# Mutating a nanobody against a RelE/ParE family toxin

Target, a type II toxin-antitoxin system RelE/ParE family toxin from Idiomarinaceae (possibly one domain): MAYKLSSLAAEDFAEIYEYTLVNFGELHAQSYLLDLEKIMDLLVSSPMIGYECDDISEGVRRFNHNHHALFYRIIKKDNLSSDVVIVRILHQQMNPHLYFPS

Starting binder, a nanobody (VHH): QVQLVESGGGLVQPGGSLRLSCAASGIIFNPYLMGWYRQAPGKQRELVARSVRGRPIYYADSVKGRFTISRDNDKSTVYLQMNSLKPEDTAVYYCNILAALRSDGYATLSWGQGTQVTVSS

The target's site has a helical part, running from Ser7 to Glu37, and a strand part comprising Tyr3, Lys4, Leu5 and Val85, with Ser6 in a loop. Residues are numbered sequentially along each chain, not by an antibody scheme.

None of these nanobodies has been made or assayed; all structures and binding effects are computed. Each step mutates the running best, initially the starting binder, and is compared with it.

## Step 1: D104L

Q: What happens when leucine replaces the binder's CDR3 Asp104?

A: Predicted affinity is much lower. Asp104 lies against the target's Lys4 and forms a salt bridge with it, which uncharged leucine cannot do. The variant has no reliable modelled pose, so the lost charge pair is a likely cause rather than an observed one. The starting binder stays.

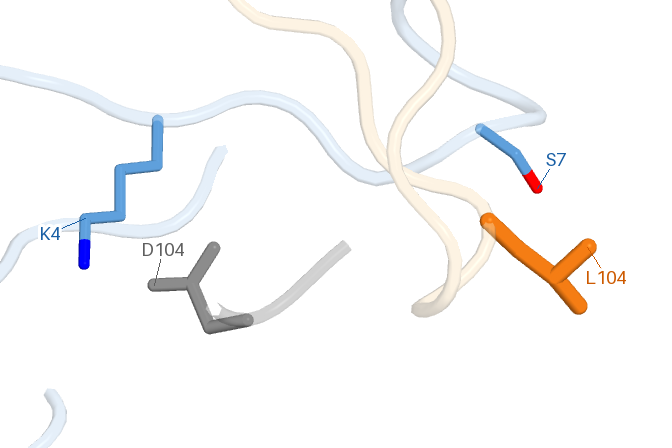
D104L overlaid on the earlier pose near target Lys4 and Ser7, with the old side chain gray, the new one orange and target residues blue. Dashes in these pictures mark polar contacts in a single prediction; a bond that most other predictions lack is treated as absent in the text.

## Step 2: Y32H

Q: How does histidine compare with the binder's Tyr32, in CDR1?

A: Y32H is predicted to destabilize the complex. Tyrosine covers the target's Ser7, Ala10 and Glu11, while the smaller ring reaches only Ala10. Binder Asp104 also loses its packing against target Lys4. New contacts, from binder Tyr58 to target Glu26 and binder Thr108 to the target's Tyr3 backbone, apparently do not compensate. Tyr32 stays.

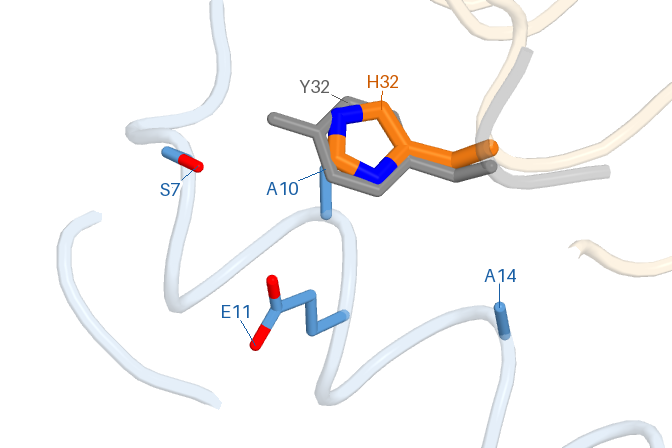
Y32H beside target Ser7, Ala10, Glu11 and Ala14.

## Step 3: R55K

Q: What follows from exchanging the binder's CDR2 Arg55 for lysine?

A: Predicted affinity is about the same. Arginine forms a salt bridge with target Glu15 and rests against Glu18; lysine keeps only the Glu18 contact. The bridge therefore seems to contribute little, as is common for charge pairs exposed to water. The running best is unchanged.

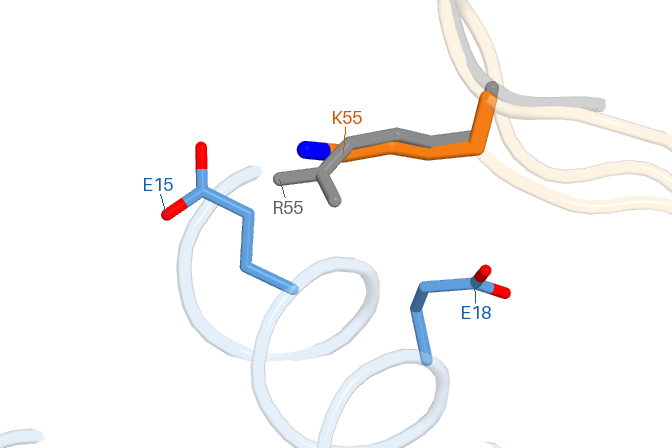
R55K with target Glu15 and Glu18.

## Step 4: L109M

Q: How does methionine fare in place of the binder's CDR3 Leu109?

A: Predicted affinity is lower. Leucine nestles against target Phe13, Leu33 and Glu37, whereas methionine touches Tyr3 instead. Binder Trp111 also loses its hydrogen bond to target Glu37, although binder Tyr58 and Thr108 gain the same contacts as in step 2. Branched leucine probably fits this patch better than a flexible chain, and it is retained.

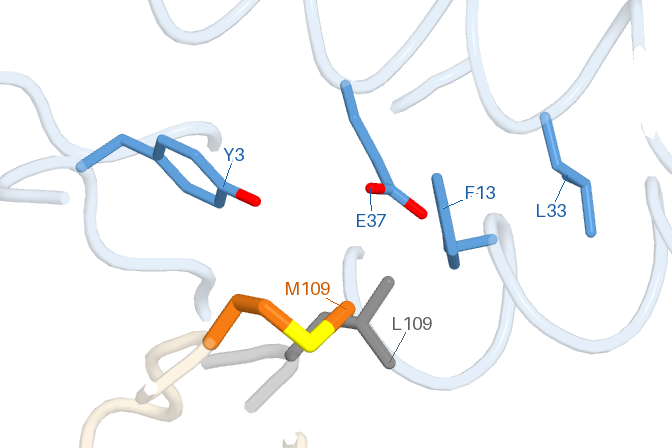
L109M among target Tyr3, Phe13, Leu33 and Glu37.

## Step 5: R55Y/L98S

Q: What do tyrosine at binder position 55 and serine at CDR3 position 98 do together?

A: The pair is predicted to destabilize the complex severely and is discarded. No dependable pose emerges. Tyrosine cannot make Arg55's salt bridge to target Glu15, and small, polar serine is a poor substitute for Leu98 against target Ala10 and Phe13. Step 3 makes Leu98 the likelier loss, but this step cannot separate them.

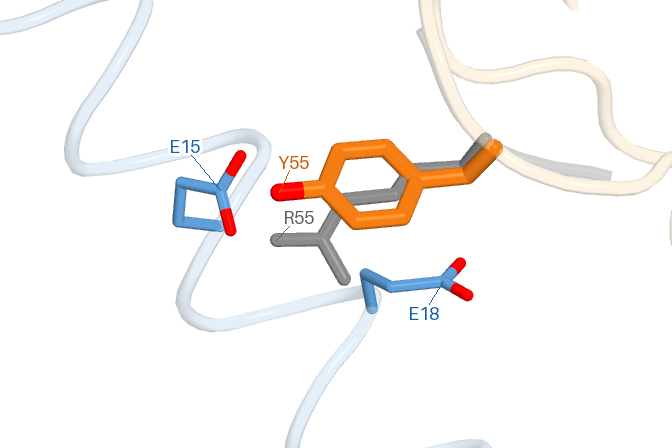
R55Y superimposed on the earlier pose, with target Glu15 and Glu18.

## Step 6: A107G

Q: What is the effect of trimming the binder's CDR3 Ala107 to glycine?

A: Predicted affinity is far lower. Both residues make the same backbone-to-backbone hydrogen bond with target Leu5, so the contacts do not explain the drop. Glycine may loosen the loop, making it costlier to hold against the target's strand. Ala107 stays.

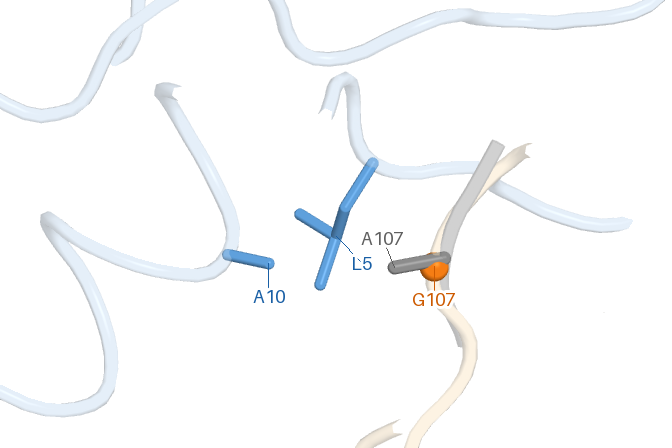
A107G near target Leu5 and Ala10.

## Step 7: L33P/Y106D

Q: How does the binder respond to proline at CDR1 position 33 and aspartate at CDR3 position 106?

A: Predicted affinity is much lower, and the pose is uncertain. In the running best, binder Leu33 touches target Tyr17, while binder Tyr106 spreads over target Lys4, Leu5, Ser6 and Val85. Proline could distort the backbone, and aspartate lacks the ring's broad surface. Either may be responsible; neither is kept.

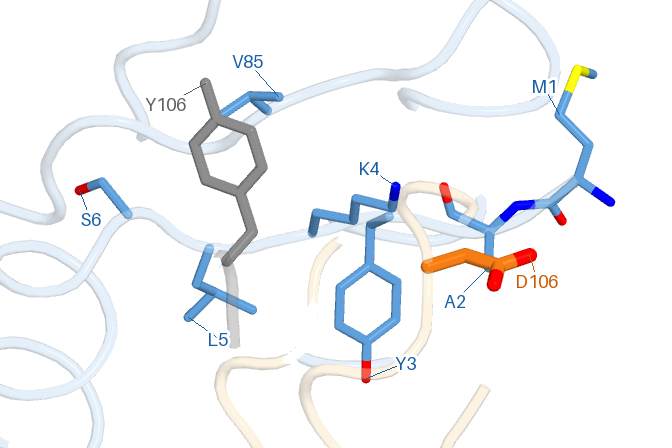
Y106D placed on the earlier pose, near target Lys4, Leu5, Ser6 and Val85.

## Step 8: Y32W/L101Y

Q: What comes of larger side chains at binder positions 32 and 101, in CDR1 and CDR3?

A: Together they are predicted to destabilize the complex strongly. Trp32 still covers target Ser7, Ala10 and Glu11, and Tyr101 still touches target Lys4. Elsewhere, binder Tyr58 gains packing with target Glu26, but binder Leu33 and Tyr37 lose their hold on target Tyr17, and binder Asp104 no longer packs against Lys4. The added bulk may shift the binder. Both mutations are dropped.

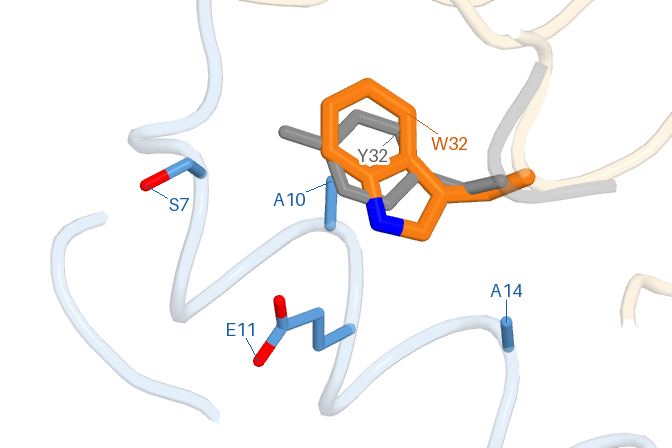
Y32W beside target Ser7, Ala10, Glu11 and Ala14.

## Step 9: R55H

Q: What does histidine do in place of the binder's Arg55?

A: Predicted affinity is essentially unchanged. Histidine trades the salt bridge to target Glu15 for a hydrogen bond and lies against both Glu15 and Glu18. A full positive charge seems unnecessary here. The starting binder remains the running best.

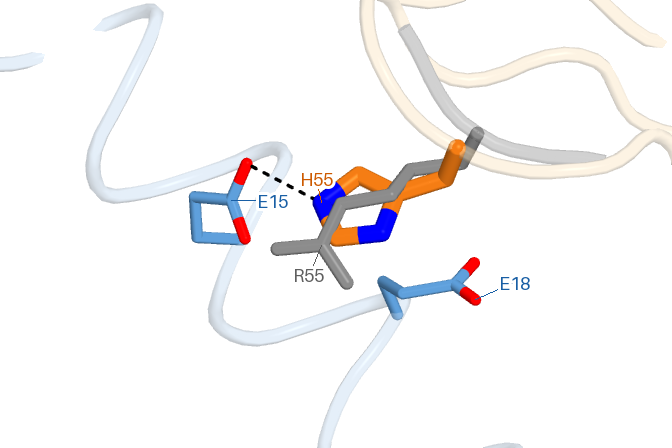
R55H with target Glu15 and Glu18.

## Step 10: T108F/L109Y

Q: What happens with aromatic residues at the binder's adjacent CDR3 positions 108 and 109?

A: Predicted affinity is far lower, with no trustworthy pose. Thr108 only grazes target Tyr3 and Leu5, while Leu109 sits against target Phe13, Leu33 and Glu37. The rings may crowd this region, though their separate effects are unknown. The pair is set aside.

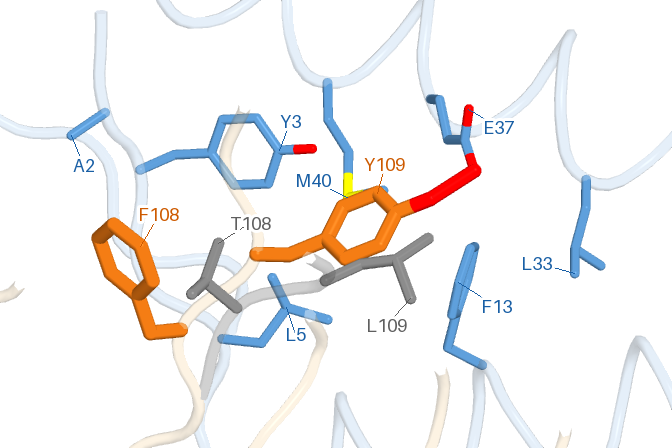
T108F/L109Y near target Tyr3, Leu5, Phe13, Leu33 and Glu37.

## Step 11: L33F

Q: How does phenylalanine compare with the binder's CDR1 Leu33?

A: L33F is predicted to stabilize the complex. Where leucine touches target Tyr17, phenylalanine lies against target Phe13 and Ala14, and binder Trp111 gains contact with the target's own Leu33. The larger ring probably fills this nonpolar part of the helical face more completely. This variant becomes the running best.

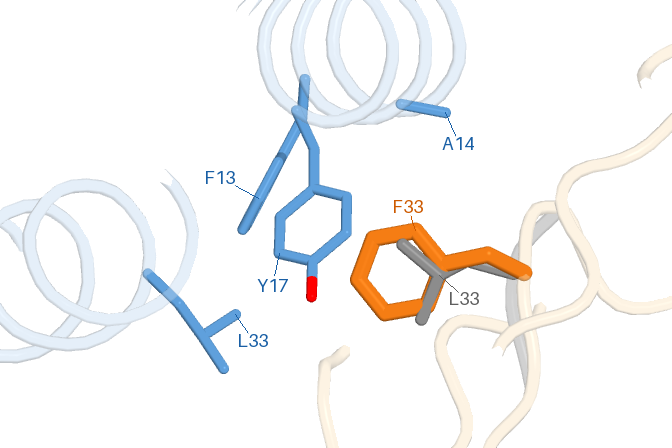
L33F among target Phe13, Ala14, Tyr17 and Leu33.

## Step 12: Y32V/T108I

Q: What follows from valine at binder position 32 and isoleucine at 108?

A: The combination is predicted to destabilize the complex greatly, and its pose is unresolved. In the running best, Tyr32 covers target Ala10 and Glu11, and Thr108 hydrogen-bonds to the target's Tyr3 backbone. Valine has less reach and isoleucine has no hydroxyl, so both could contribute. Neither is carried forward.

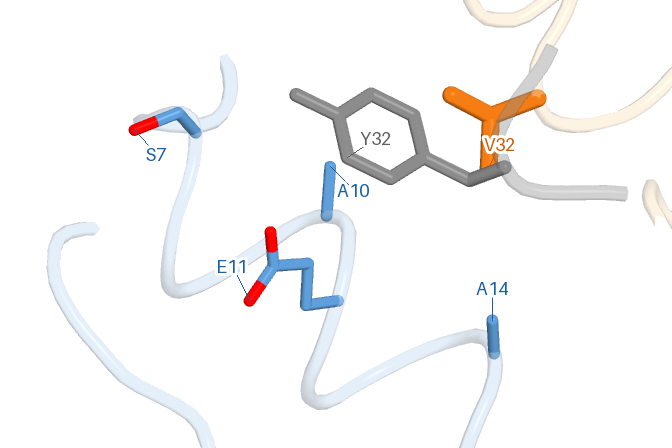
Y32V near target Ser7, Ala10, Glu11 and Ala14.

## Step 13: L98S

Q: What does serine at binder position 98 do on its own?

A: Predicted affinity is much lower, and the binder cannot be placed reliably. Leu98 covers target Ala10 and Phe13, and serine would presumably leave a gap beside those nonpolar side chains. This mutation could thus suffice to explain step 5, although the background now includes L33F. Leu98 stays.

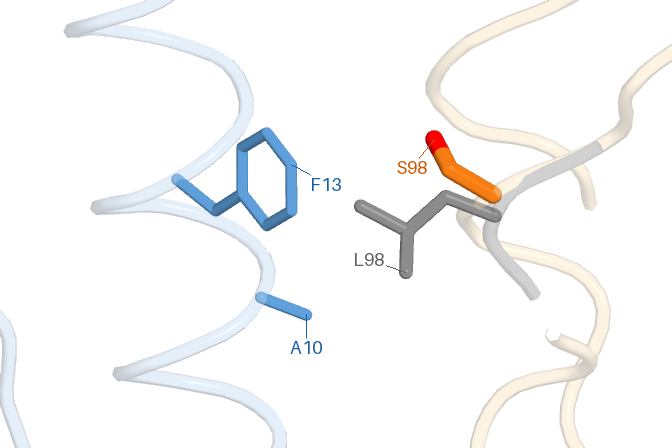
L98S overlaid on the earlier pose, with target Ala10 and Phe13.

## Step 14: A107M/L109K

Q: How do methionine at binder position 107 and lysine at 109 fare together?

A: They are predicted to destabilize the complex heavily, and no credible pose results. Ala107 bonds to the target's Leu5 backbone, and Leu109 now touches target Tyr3, Leu33 and Glu37. Methionine may crowd the backbone pairing, while lysine, despite nearby Glu37, brings charge to a largely nonpolar patch. The running best stands.

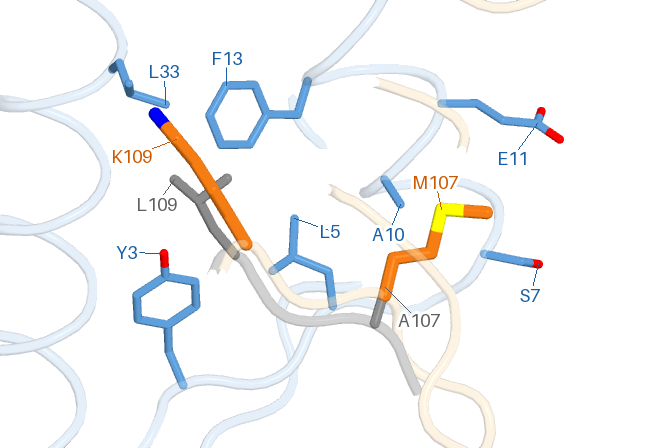
A107M/L109K set on the earlier pose, near target Tyr3, Leu5, Phe13 and Leu33.

## Step 15: R50E/R55Y

Q: What is the effect of changing the binder's CDR2 Arg50 to glutamate and Arg55 to tyrosine?

A: Predicted affinity is higher, and this becomes the running best. Glu50 keeps arginine's hydrogen bond and packing with target Tyr17 and adds Leu21. Tyr55, like Arg55, rests against target Glu18. Elsewhere, binder Phe33 reaches target Leu33, binder Val52 meets target Ala14, and binder Leu47 makes a backbone hydrogen bond to target Gln30.

Removing positive charge near an acidic helix might seem costly, but neither arginine forms a salt bridge in the L33F design. Closer packing plausibly explains the gain, which cannot be assigned to either mutation alone.

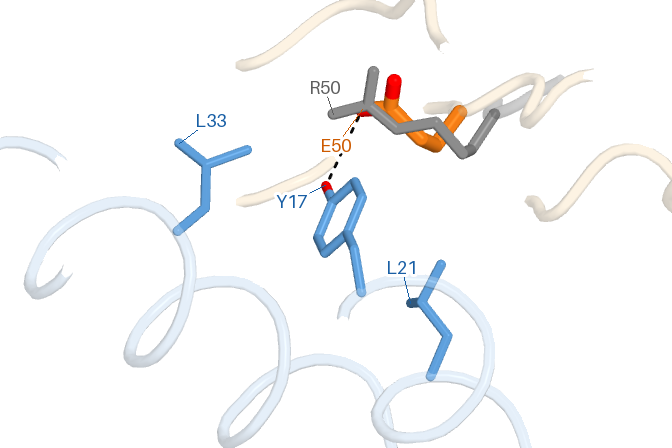
R50E with target Tyr17, Leu21 and Leu33.

## Step 16: Y55H/A107V

Q: What comes of histidine at binder position 55 with valine at 107?

A: Predicted affinity is far lower, with no dependable pose. Tyr55 touches target Glu18, and Ala107 pairs with the target's Leu5 backbone. Histidine is tolerated in step 9, on a different background, so suspicion falls on branched valine crowding the strand. That is unproven, and both mutations are dropped.

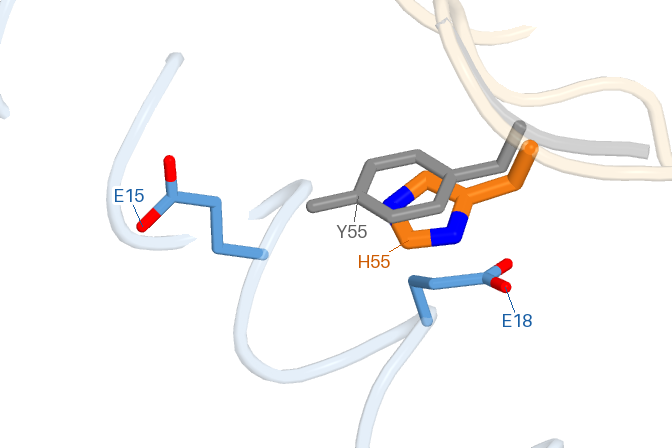
Y55H superimposed on the earlier pose, with target Glu15 and Glu18.

## Step 17: Y32N/Y106E

Q: What happens when the binder's Tyr32 becomes asparagine and Tyr106 becomes glutamate?

A: A large destabilization of the complex is predicted, and the pose is uncertain. The binder gives up one ring over target Ala10 and Glu11 and another over Lys4, Leu5, Ser6 and Val85. Any attraction between glutamate and target Lys4 apparently cannot offset the combined change. Both tyrosines stay.

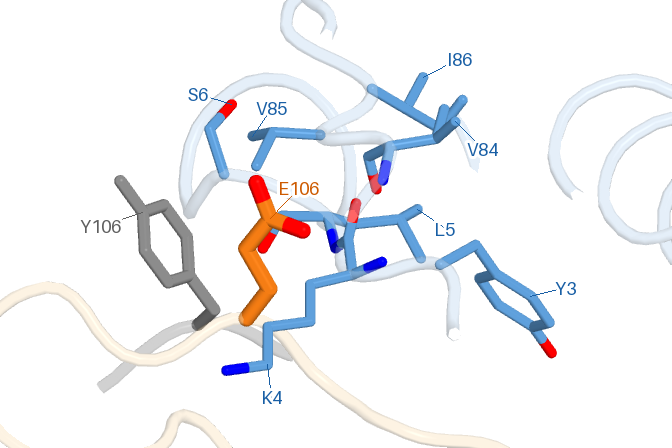
Y106E placed on the earlier pose, near target Lys4, Leu5, Ser6 and Val85.

## Step 18: Y55W/L98Q

Q: How does the binder respond to tryptophan at position 55 and glutamine at 98?

A: Predicted affinity is much lower, and no pose is well supported. Glutamine puts a polar amide where Leu98 meets target Ala10 and Phe13, so the cause may resemble that of step 13. Whether tryptophan fits where Tyr55 touches target Glu18 remains unknown. The pair is discarded.

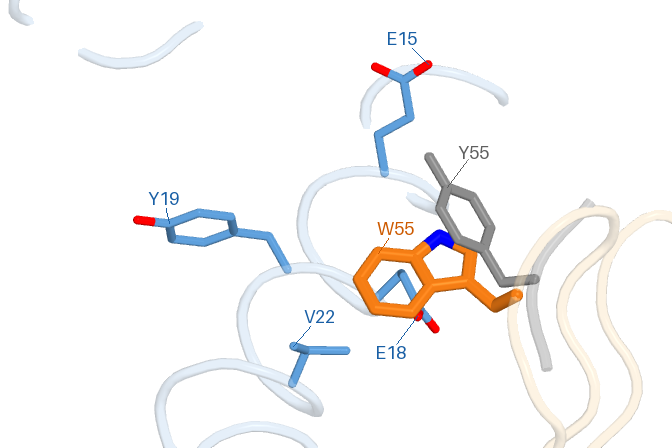
Y55W overlaid on the earlier pose, near target Glu15, Glu18, Tyr19 and Val22.

## Step 19: F33P/Y106T

Q: What do proline at binder position 33 and threonine at 106 do together?

A: They are predicted to destabilize the complex severely, leaving the pose unresolved. Phe33 by now spans target Phe13, Ala14, Tyr17 and Leu33, and Tyr106 covers target Lys4, Leu5, Ser6 and Val85. Neither small replacement is likely to supply as much surface, though their shares of the loss are unknown. The running best is unchanged.

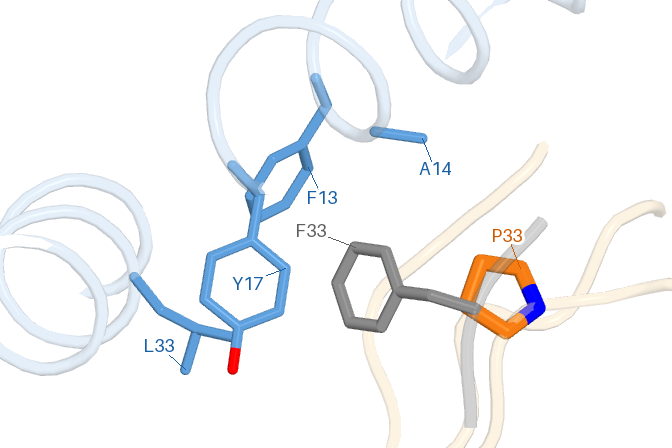
F33P set on the earlier pose, among target Phe13, Ala14, Tyr17 and Leu33.

## The overall best

The best design, from step 15, carries L33F/R50E/R55Y. Its predicted affinity is higher than the starting binder's, and its interface is modelled with confidence.

Final sequence: QVQLVESGGGLVQPGGSLRLSCAASGIIFNPYFMGWYRQAPGKQRELVAESVRGYPIYYADSVKGRFTISRDNDKSTVYLQMNSLKPEDTAVYYCNILAALRSDGYATLSWGQGTQVTVSS

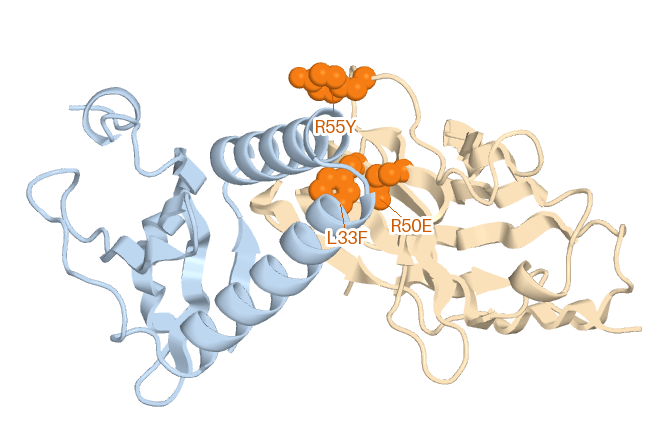
The final complex, with the target pale blue, the binder pale orange and side chains that differ from the start as orange spheres.

## What this target wants from a binder

On the target's helical face, the predictions favor nonpolar coverage around Phe13: phenylalanine at binder position 33 and leucines at 98 and 109. Tyrosine is preferred at binder position 32, over target Ala10 and Glu11. Binder Tyr37, Tyr58 and Trp111 add hydrogen bonds to target Tyr17, Glu26 and Glu37, respectively, though none is mutated here.

Along the target's strand, they favor binder Asp104 opposite Lys4 and alanine at binder position 107, whose backbone pairs with Leu5. Binder Tyr106 also looks worth keeping, but it is only ever changed alongside another residue.

In CDR2, the target's glutamates do not appear to demand positive charge. Binder position 55 tolerates lysine or histidine, and the predictions favor Glu50 with Tyr55 as a pair.

The clearest things to avoid, judging by single mutations, are serine at binder position 98, leucine at 104 and glycine at 107, followed by histidine at 32 and methionine at 109. Paired mutations also caution, less conclusively, against proline at 33 and extra bulk at 107 to 109.